The target is a bacterial FeoC domain-containing protein of the helix-turn-helix transcriptional regulator type: MRPARTPLILFELRDFLKGHDTVSLKQICDHFESSEEAMEDMLQIWIRKGHLRALDSNIPCGGCTDKSCSRPKFFRWGK

The starting binder is a nanobody of 113 residues: DVQLVESGGGLVQPGGSLRLSCAASESIVKYFSMAWYRQGPGEQRELVAVIRYDGELNYADSVKGRFTISRDNAKNMVYLLMSNLRPEDTAVYYCNRYKGNPWGQGTQVTVSS

The predicted pose of the binder on its target:
């Protein structure tokens, strides 16, 4: 793979993530004005490069019956 | 590197129409809220229109009813259809992710009789 340009948005995402200890997917999407699906794809790029860690949420989706009921997703920059 | 390229500006008479185009060099149009901004002579850059990632549209009061933002995700294009143009619409028009950086060179729109 050629180490050409990393898209500007990926650098912006990196800088945002480095500025936080732990950040939720919702915080990231709100900051960048993007869908969660697209942001997850970009976050996976940094995870595959070994710079970002996905953290499992232990908070259950209890009692919620609407379609927005899902476990929060959290990320931390670094190993 | 150029991330966004604006085009379609020009000289037009009051009451005329133009369609501005914005080509993205990466596939950001589909996934992010996109916006048009403008900067008139001696003025600060101001927000004109937003098309959000979920499809919601917002317009500055000064252009409501006259301008229409749209996008073509397959072509990575954002458009601004401007109708009933007025001299005060004269500005350089810029396209970007909503609240994004950096900026392209823009496209000049001049409305003059």
């Amino acid at each position: 793979m050629r180490p050409a340009r990393t898209p500007l948005i990926l650098f912006e995402l990196r800088d945002f993530l480095k500025g936080h200890d732990t950040v939720s997917l919702k915080q990231i999407c709100d900051h960048f004005e993007s869908s969660e699906e697209a942001m997850e794809d970009m976050l996976q790029i940094w995870i595959r490069k070994g710079h970002l860690r996905a953290l499992d949420s232990n908070i259950p989706c209890g009692g919620c019956t609407d379609k927005s009921c899902s476990r929060p997703k959290f990320f931390r920059w670094g190993k | 590197d150029v991330q966004l390229v604006e085009s379609g500006g020009g000289l037009v008479q009051p009451g005329g129409s133009l369609r501005l185009s914005c080509a993205a060099s990466e596939s950001i149009v589909k996934y992010f809220s996109m916006a048009w901004y403008r900067q008139g002579p001696g003025e600060q850059r101001e927000l004109v229109a937003v098309i959000r990632y979920d499809g919601e549209l917002n317009y500055a009061d000064s252009v409501k009813g006259r301008f229409t933002i749209s996008r073509d995700n397959a072509k990575n294009m954002v458009y601004l259809l401007m109708s009933n143009l007025r001299p005060e619409d004269t500005a350089v028009y810029y396209c970007n992710r909503y609240k994004g950086n950096p900026w392209g060179q823009g496209t000049q729109v001049t409305v003059s009789s």

The site has a nonpolar part, formed by the target's helical residues Pro7, Leu8, Ile9, Ala38 and Met42, with acidic Glu12 alongside. Its polar part is the target loop of Glu33, Ser34 and Ser35. The nanobody reaches the site with all three of its complementarity-determining regions (CDRs), and its Ser33 hydrogen bonds to both the backbone and side chain of target Glu33.

Residues are numbered sequentially along each chain, without an antibody scheme. All structures and effects described here are computer predictions, not measurements. Each variant is made from and compared with the parent, the best design up to that point.

## Variant 1: Y31F

Binder Tyr31, in CDR1, rests against target Ala38 and shares a backbone hydrogen bond with Ser35. Removing its hydroxyl is predicted to be harmless, and the parent stays. Phe31 keeps the Ala38 contact but not the hydrogen bond, suggesting that neither the hydroxyl nor that bond is essential.

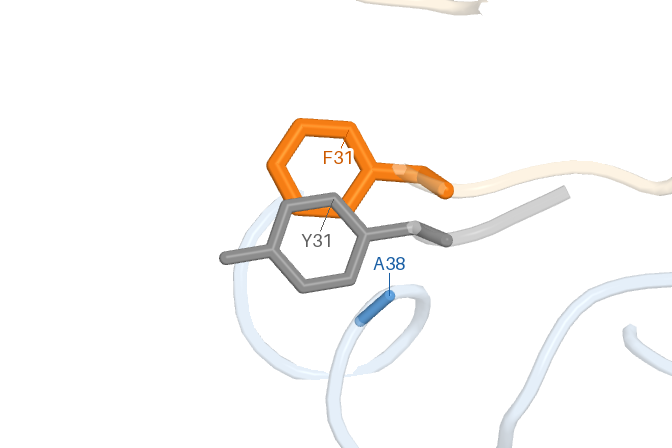
Y31F beside target Ala38, with the old side chain gray, the new one orange and the target blue. Throughout, dashed lines are the polar contacts of just the one model drawn; only those that persist from model to model count as bonds in the text.

## Variant 2: Y53N

In CDR2, Tyr53 lies along target Glu33, Ser34 and Ser35. With a small amide in its place, the modelled interaction gets much weaker, and the substitution is dropped. No reliable bound arrangement emerges. Although the loop is polar, it may need the broad, flat cover of a ring.

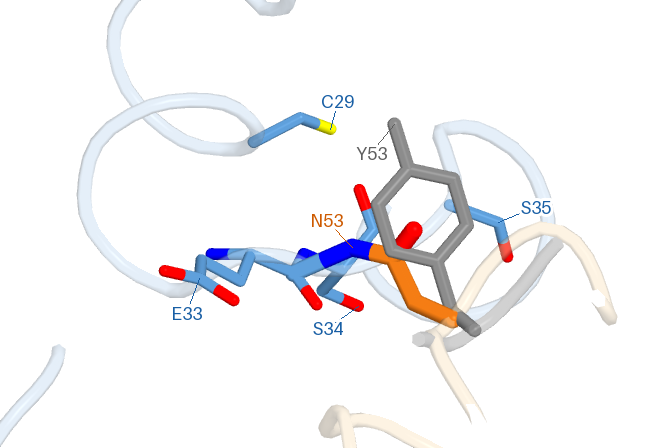
Y53N with target Cys29, Glu33, Ser34 and Ser35.

## Variant 3: R97V

Arg97 of CDR3 touches target Ile9 and forms a salt bridge with Glu12. Valine is predicted to impair binding severely, so arginine stays. The variant's placement is uncertain, but a short, neutral side chain presumably loses both the reach and the charge pairing.

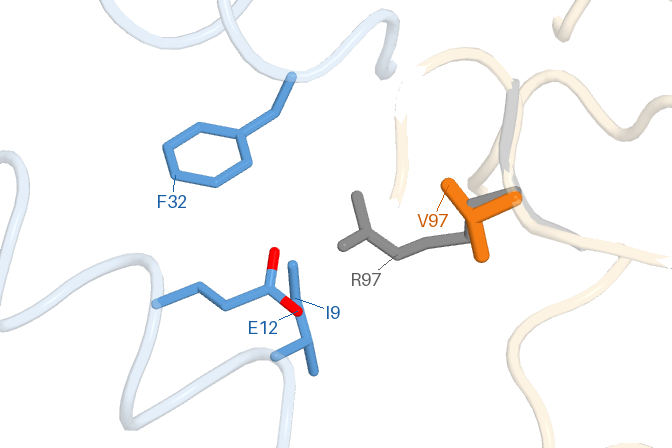
R97V laid onto the parent's pose, with target Ile9, Glu12 and Phe32.

## Variant 4: R97Y

Tyrosine offers bulk and a hydrogen bond donor where Arg97 meets target Ile9 and Glu12. This substitution is predicted to be very harmful and is discarded. No convincing complex results, which suggests that size and a hydroxyl cannot replace a flexible, positive side chain.

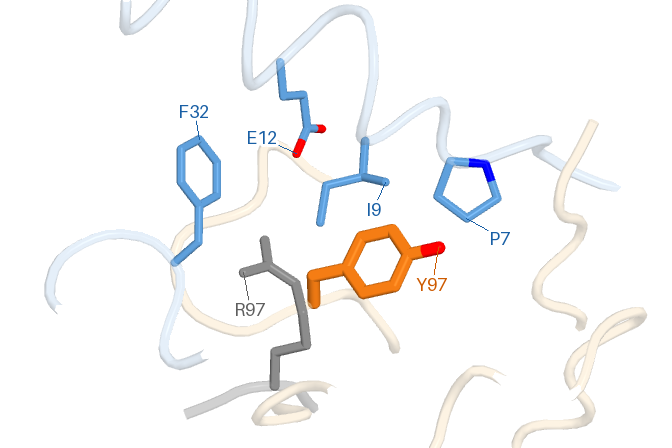
R97Y with target Pro7, Ile9, Glu12 and Phe32.

## Variant 5: E26F, Y53T, Y98H

Each CDR receives one substitution. Glu26 touches target Pro7, Tyr53 covers the polar loop, and Tyr98 leans on Glu33. The modelled interaction weakens sharply, leaving the parent in place. The binder has no dependable position on the target. Losing the ring at 53 could be enough, but the three effects cannot be separated.

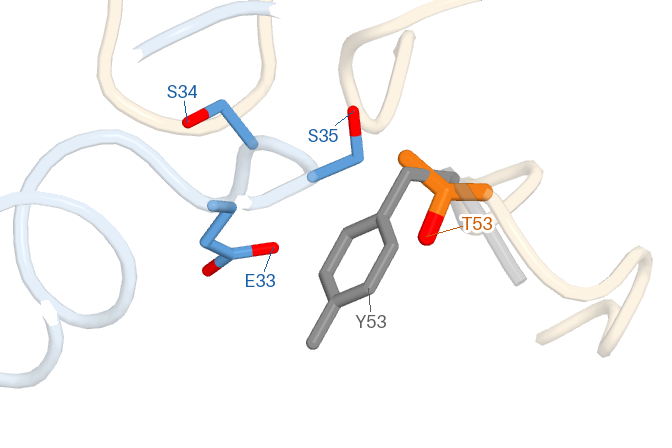
Y53T with target Glu33, Ser34 and Ser35.

## Variant 6: Y31L

Leucine replaces Tyr31, which contacts target Ala38 and the Ser35 backbone. The substitution is predicted to improve binding, and this variant becomes the parent. Leu31 still touches Ala38, while its backbone now hydrogen bonds to Ser34. Elsewhere, binder Pro102 loses contact with target Leu8. A branched nonpolar side chain may settle more easily against the helix, though the contacts do not clearly explain the gain.

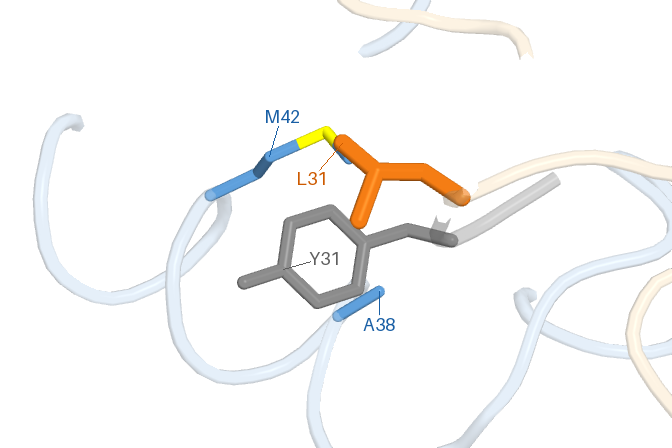
Y31L with target Ala38 and Met42.

## Variant 7: F32L, R52Q, Y98T

In the new parent, binder Phe32 in CDR1 nestles among target Ile9, Phe32, Ser34 and Met42. Arg52 in CDR2 forms a salt bridge with Glu33, which Tyr98 also touches. Together, the substitutions are predicted to be very harmful, and none is kept. The complex is poorly defined, plausibly because two rings and a charge pair disappear at once.

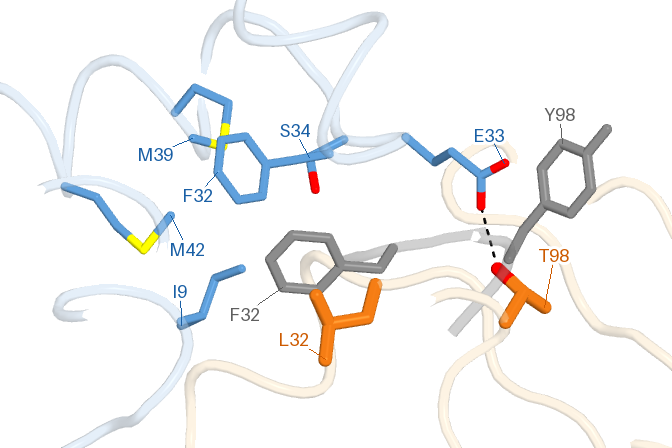
F32L and Y98T with target Ile9, Phe32, Glu33, Ser34, Met39 and Met42.

## Variant 8: F32L

Here leucine is the only substitution, replacing the binder ring that meets target Ile9, Phe32, Ser34 and Met42. The modelled interaction becomes far weaker, so the parent is retained. No trustworthy arrangement is found. Leucine is nonpolar but smaller and not flat, and it probably underfills this hollow. F32L alone could therefore account for the previous result.

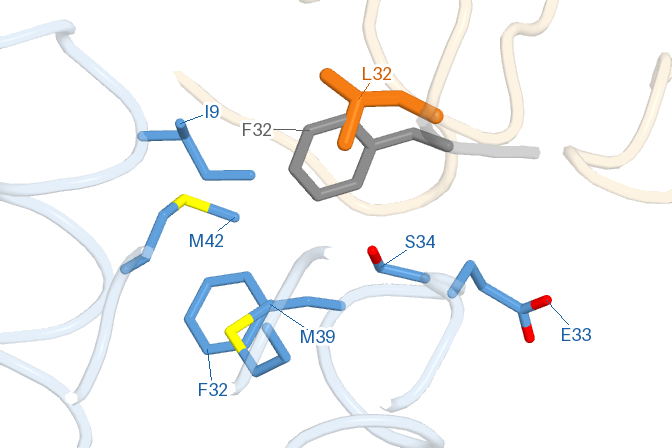
F32L among target Ile9, Phe32, Glu33, Ser34, Met39 and Met42.

## Variant 9: E26R, R52E, Y53F

Two charges are reversed and a hydroxyl is removed. In this parent, Glu26 touches target Pro7 and hydrogen bonds to the Leu8 backbone, Arg52 pairs with Glu33, and Phe53 takes over from a tyrosine lying along the polar loop. The set is predicted to impair binding greatly and is rejected. The binder cannot be placed with confidence. Repulsion between Glu52 and target Glu33 is a plausible cause, though this variant does not isolate it.

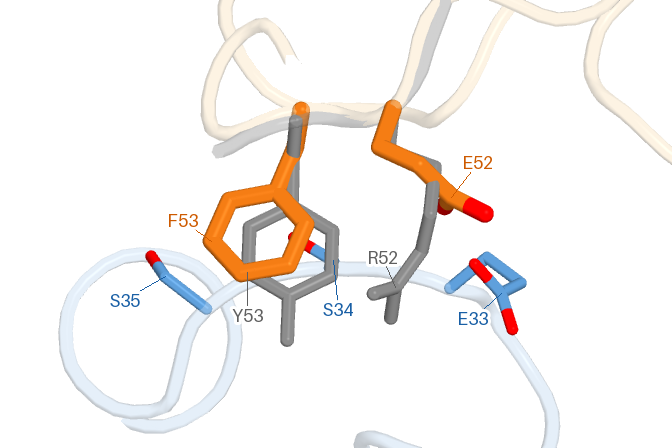
Y53F and R52E laid onto the parent's pose, with target Glu33, Ser34 and Ser35.

## Variant 10: E26A, L31P, F32L

All three substitutions fall in CDR1, where Glu26 contacts target Pro7 and Leu8, Leu31 meets Ser34 and Ala38, and Phe32 fills the hollow by Ile9. A much weaker modelled interaction follows, and the parent stands. The binding geometry is unresolved. Proline may distort the loop, but F32L already suffices for such a loss.

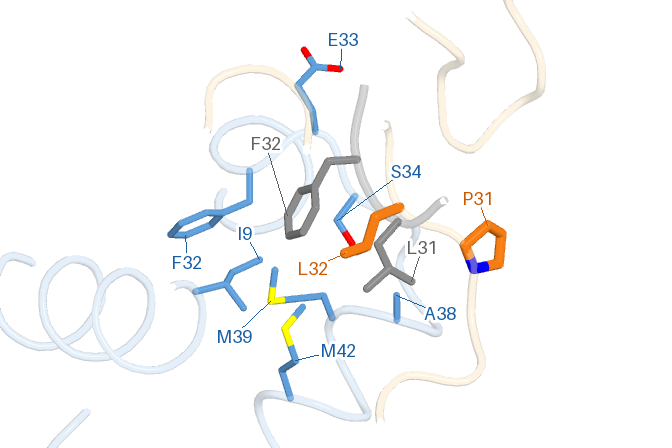
F32L and L31P with target residues including Ile9, Ser34, Ala38 and Met42.

## Variant 11: L31V, F32L, S33N

Three consecutive CDR1 residues change: Leu31 beside target Ala38, Phe32 beside Ile9 and Met42, and Ser33, which hydrogen bonds to Glu33. The combination is predicted to be highly harmful and is set aside. It yields no credible complex. Asparagine might crowd the close fit at Glu33, but F32L masks any effect of its partners.

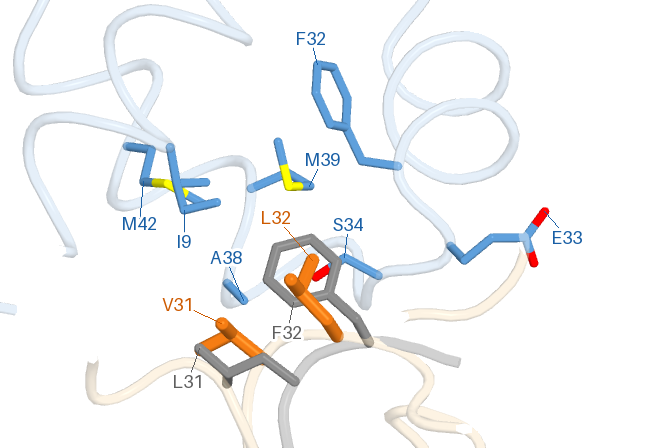
L31V and F32L with target residues including Ile9, Glu33, Ala38 and Met42.

## Variant 12: Y53Q

Glutamine, one carbon longer than asparagine, replaces Tyr53 along target Glu33, Ser34 and Ser35. It is predicted to impair binding markedly, so tyrosine remains. The binder's position is again uncertain. Results with both amides suggest that hydrogen bonding capacity cannot compensate for a missing ring.

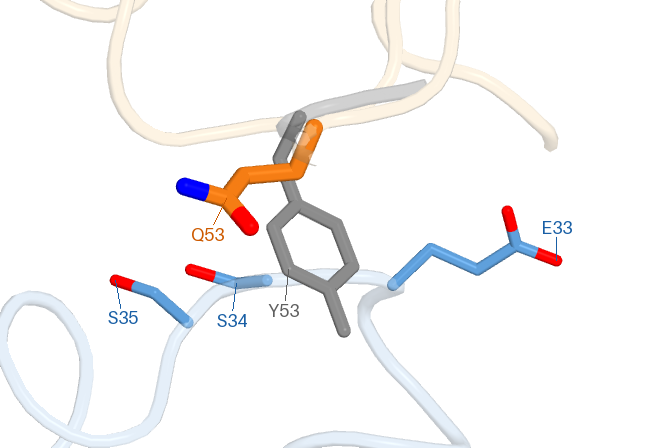
Y53Q with target Glu33, Ser34 and Ser35.

## Variant 13: R97V

Valine again replaces the arginine that contacts target Ile9 and Glu12, now with Leu31 present. The modelled interaction gets far weaker, and the parent is unchanged. With no reliable complex here either, the gain at 31 apparently cannot offset losing the salt bridge.

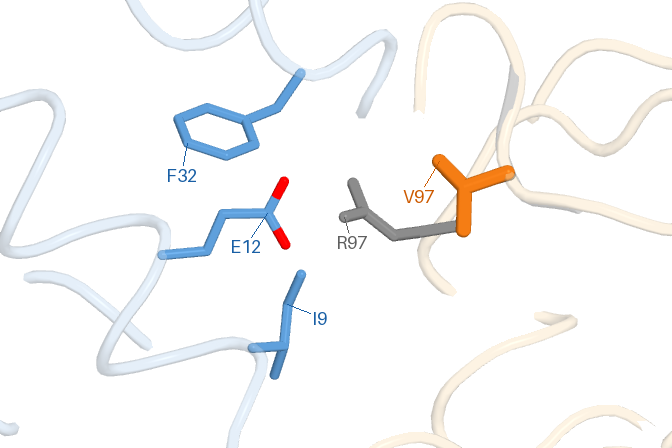
R97V laid onto the Leu31 parent's pose, with target Ile9, Glu12 and Phe32.

## Variant 14: L31T, F32M, R97M

Threonine replaces Leu31 next to target Ala38. Methionines replace Phe32, in the hollow by Met42, and Arg97, the partner of Glu12. These substitutions are predicted to do great harm and are not carried forward. No clear binding mode emerges. Methionine supplies neither a ring nor a charge, and either loss could be responsible.

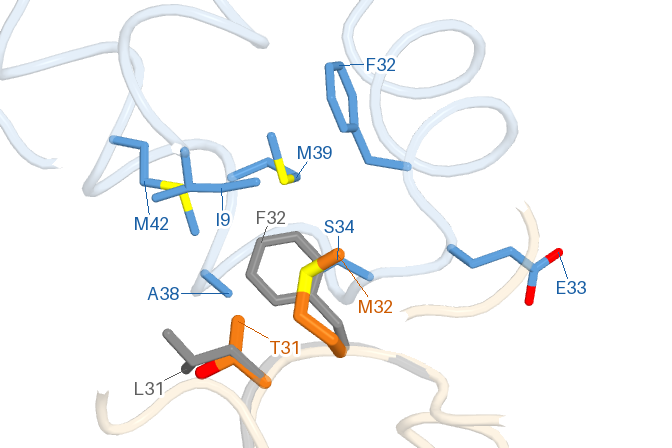
F32M and L31T laid onto the parent's pose, with target residues including Ile9, Ala38 and Met42.

## Variant 15: Y98R

Tyr98 in CDR3 leans on target Glu33, and arginine brings an opposite charge to that acid. The substitution is predicted to impair binding heavily and is dropped. Arg98 does touch Glu33 and form a salt bridge, and binder Pro102 regains target Leu8. However, binder Ser33 loses a hydrogen bond to the Glu33 backbone. The added charge may disturb a glutamate already served by Ser33 and Arg52.

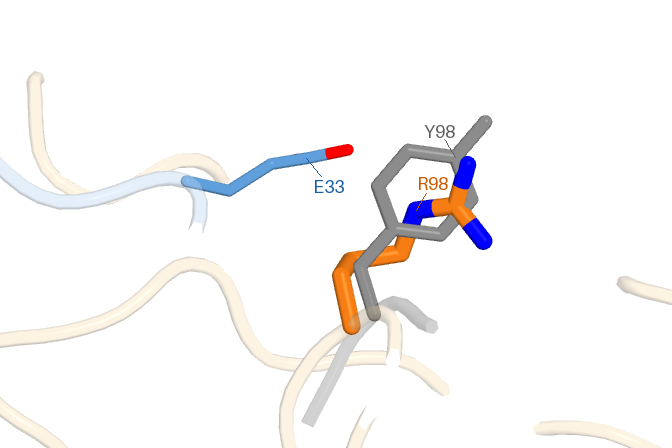
Y98R beside target Glu33.

## Variant 16: E26M

Glu26 touches target Pro7 and hydrogen bonds to the Leu8 backbone. With nonpolar methionine, the modelled interaction is much weaker, so glutamate stays. Met26 makes no lasting contact with the target, and binder Leu31 loses its hydrogen bond to Ser34. The polar side chain may help position CDR1 as a whole.

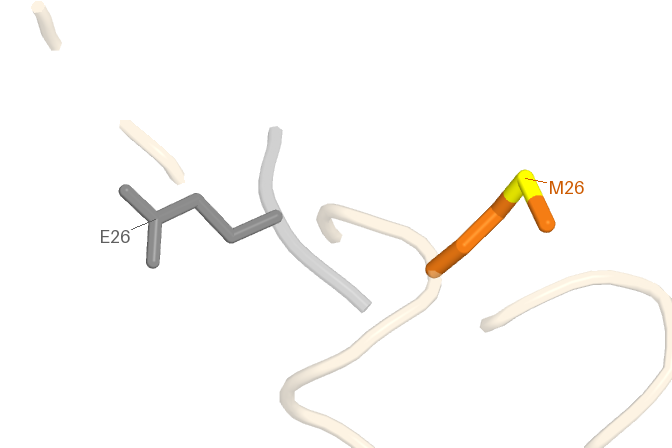
E26M, with the parent laid onto the new pose and no target residue near enough to draw.

## Variant 17: L31F, F32Y, Y53F

Leu31, by target Ser34 and Ala38, gains a ring. Phe32, among target Ile9, Phe32, Ser34 and Met42, gains a hydroxyl, while Tyr53 on the polar loop loses one. The combination is predicted to improve binding and becomes the parent.

Phe31 keeps Ala38, bonds backbone to backbone with Ser35, and reaches the target's N-terminal Met1, Arg2 and Pro3. Tyr32 touches Ile9, Ser34, Ala38 and Met39, and Phe53 preserves the loop contacts. Binder Glu26 now meets target Thr6, while Ser27 hydrogen bonds to the backbone of Arg2 and Ala4. Engaging the target's N-terminus may explain the gain, but no single substitution can be credited.

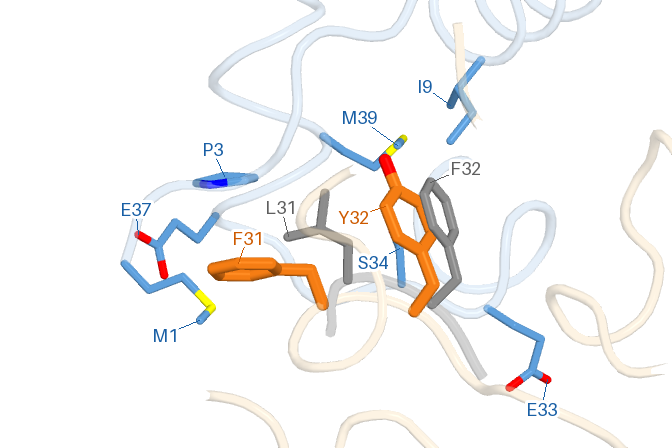
F32Y and L31F with target residues including Met1, Pro3, Ile9, Ser34 and Met39.

## Variant 18: E26I, I28F, Y32A

Within CDR1, Glu26 rests on target Thr6, Ile28 only grazes Ala4 and Ile9, and Tyr32 contacts Ile9, Ser34, Ala38 and Met39. The modelled interaction weakens drastically, and all three substitutions are discarded. No dependable complex is obtained. Emptying the hollow at 32 is a likely cause, though the other two may contribute.

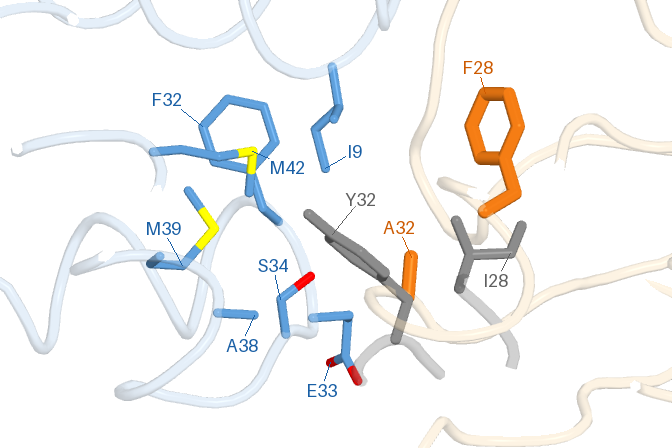
Y32A and I28F with target residues including Ile9, Ser34, Ala38 and Met39.

## Variant 19: F53M, Y98F, P102A

In this parent, Phe53 covers the target's polar loop, Tyr98 touches Glu33, and Pro102 of CDR3 contacts Leu8. Replacing all three is predicted to be very harmful, so the parent is kept. The bound arrangement is uncertain. Losing the ring at 53 fits the earlier pattern, but its effect is not isolated.

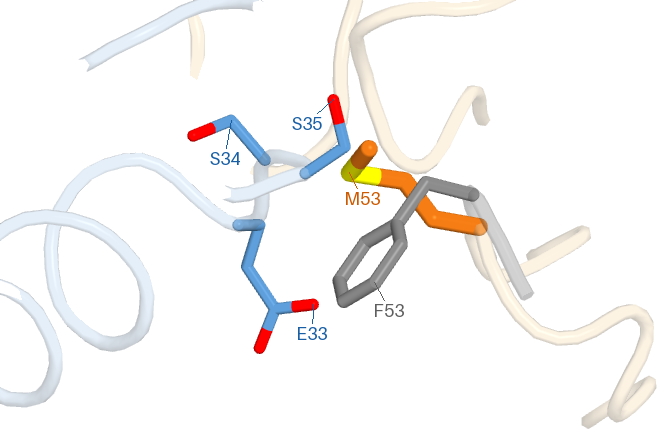
F53M laid onto the parent's pose, with target Glu33, Ser34 and Ser35.

## The final design

The best design overall is variant 17: DVQLVESGGGLVQPGGSLRLSCAASESIVKFYSMAWYRQGPGEQRELVAVIRFDGELNYADSVKGRFTISRDNAKNMVYLLMSNLRPEDTAVYYCNRYKGNPWGQGTQVTVSS

It differs from the start by Y31F, F32Y and Y53F. Its predicted binding is much improved, although the modelled interface carries only moderate confidence.

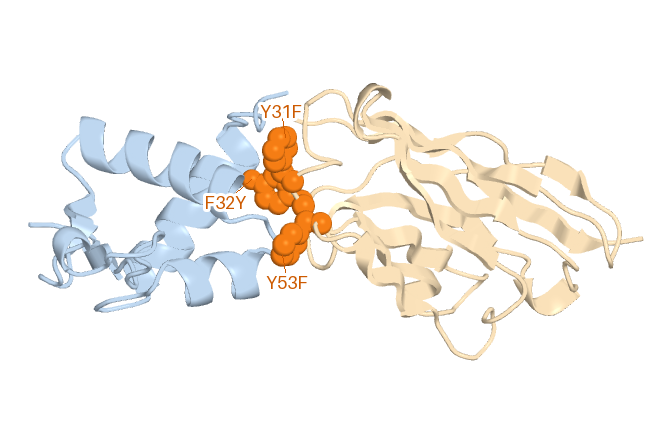
The final complex, with the target pale blue, the binder pale orange and the substituted side chains as orange spheres.

## What the target wants

The predictions favor aromatic rings at binder positions 32 and 53, the first filling the hollow by target Ile9 and the second covering the loop from Glu33 to Ser35. Position 31 accommodates a sizeable nonpolar residue against Ala38, either leucine or, in the best combination, a phenylalanine that also reaches the target's N-terminus.

They also favor keeping Arg97 opposite target Glu12, along with Glu26 and Tyr98. Binder Ser33 and Arg52 provide polar contacts to target Glu33 and seem worth retaining, although neither is tested alone. The changes to avoid, on these predictions, are leucine at 32, amides at 53, neutral residues at 97, methionine at 26, and arginine at 98, even though it adds a salt bridge.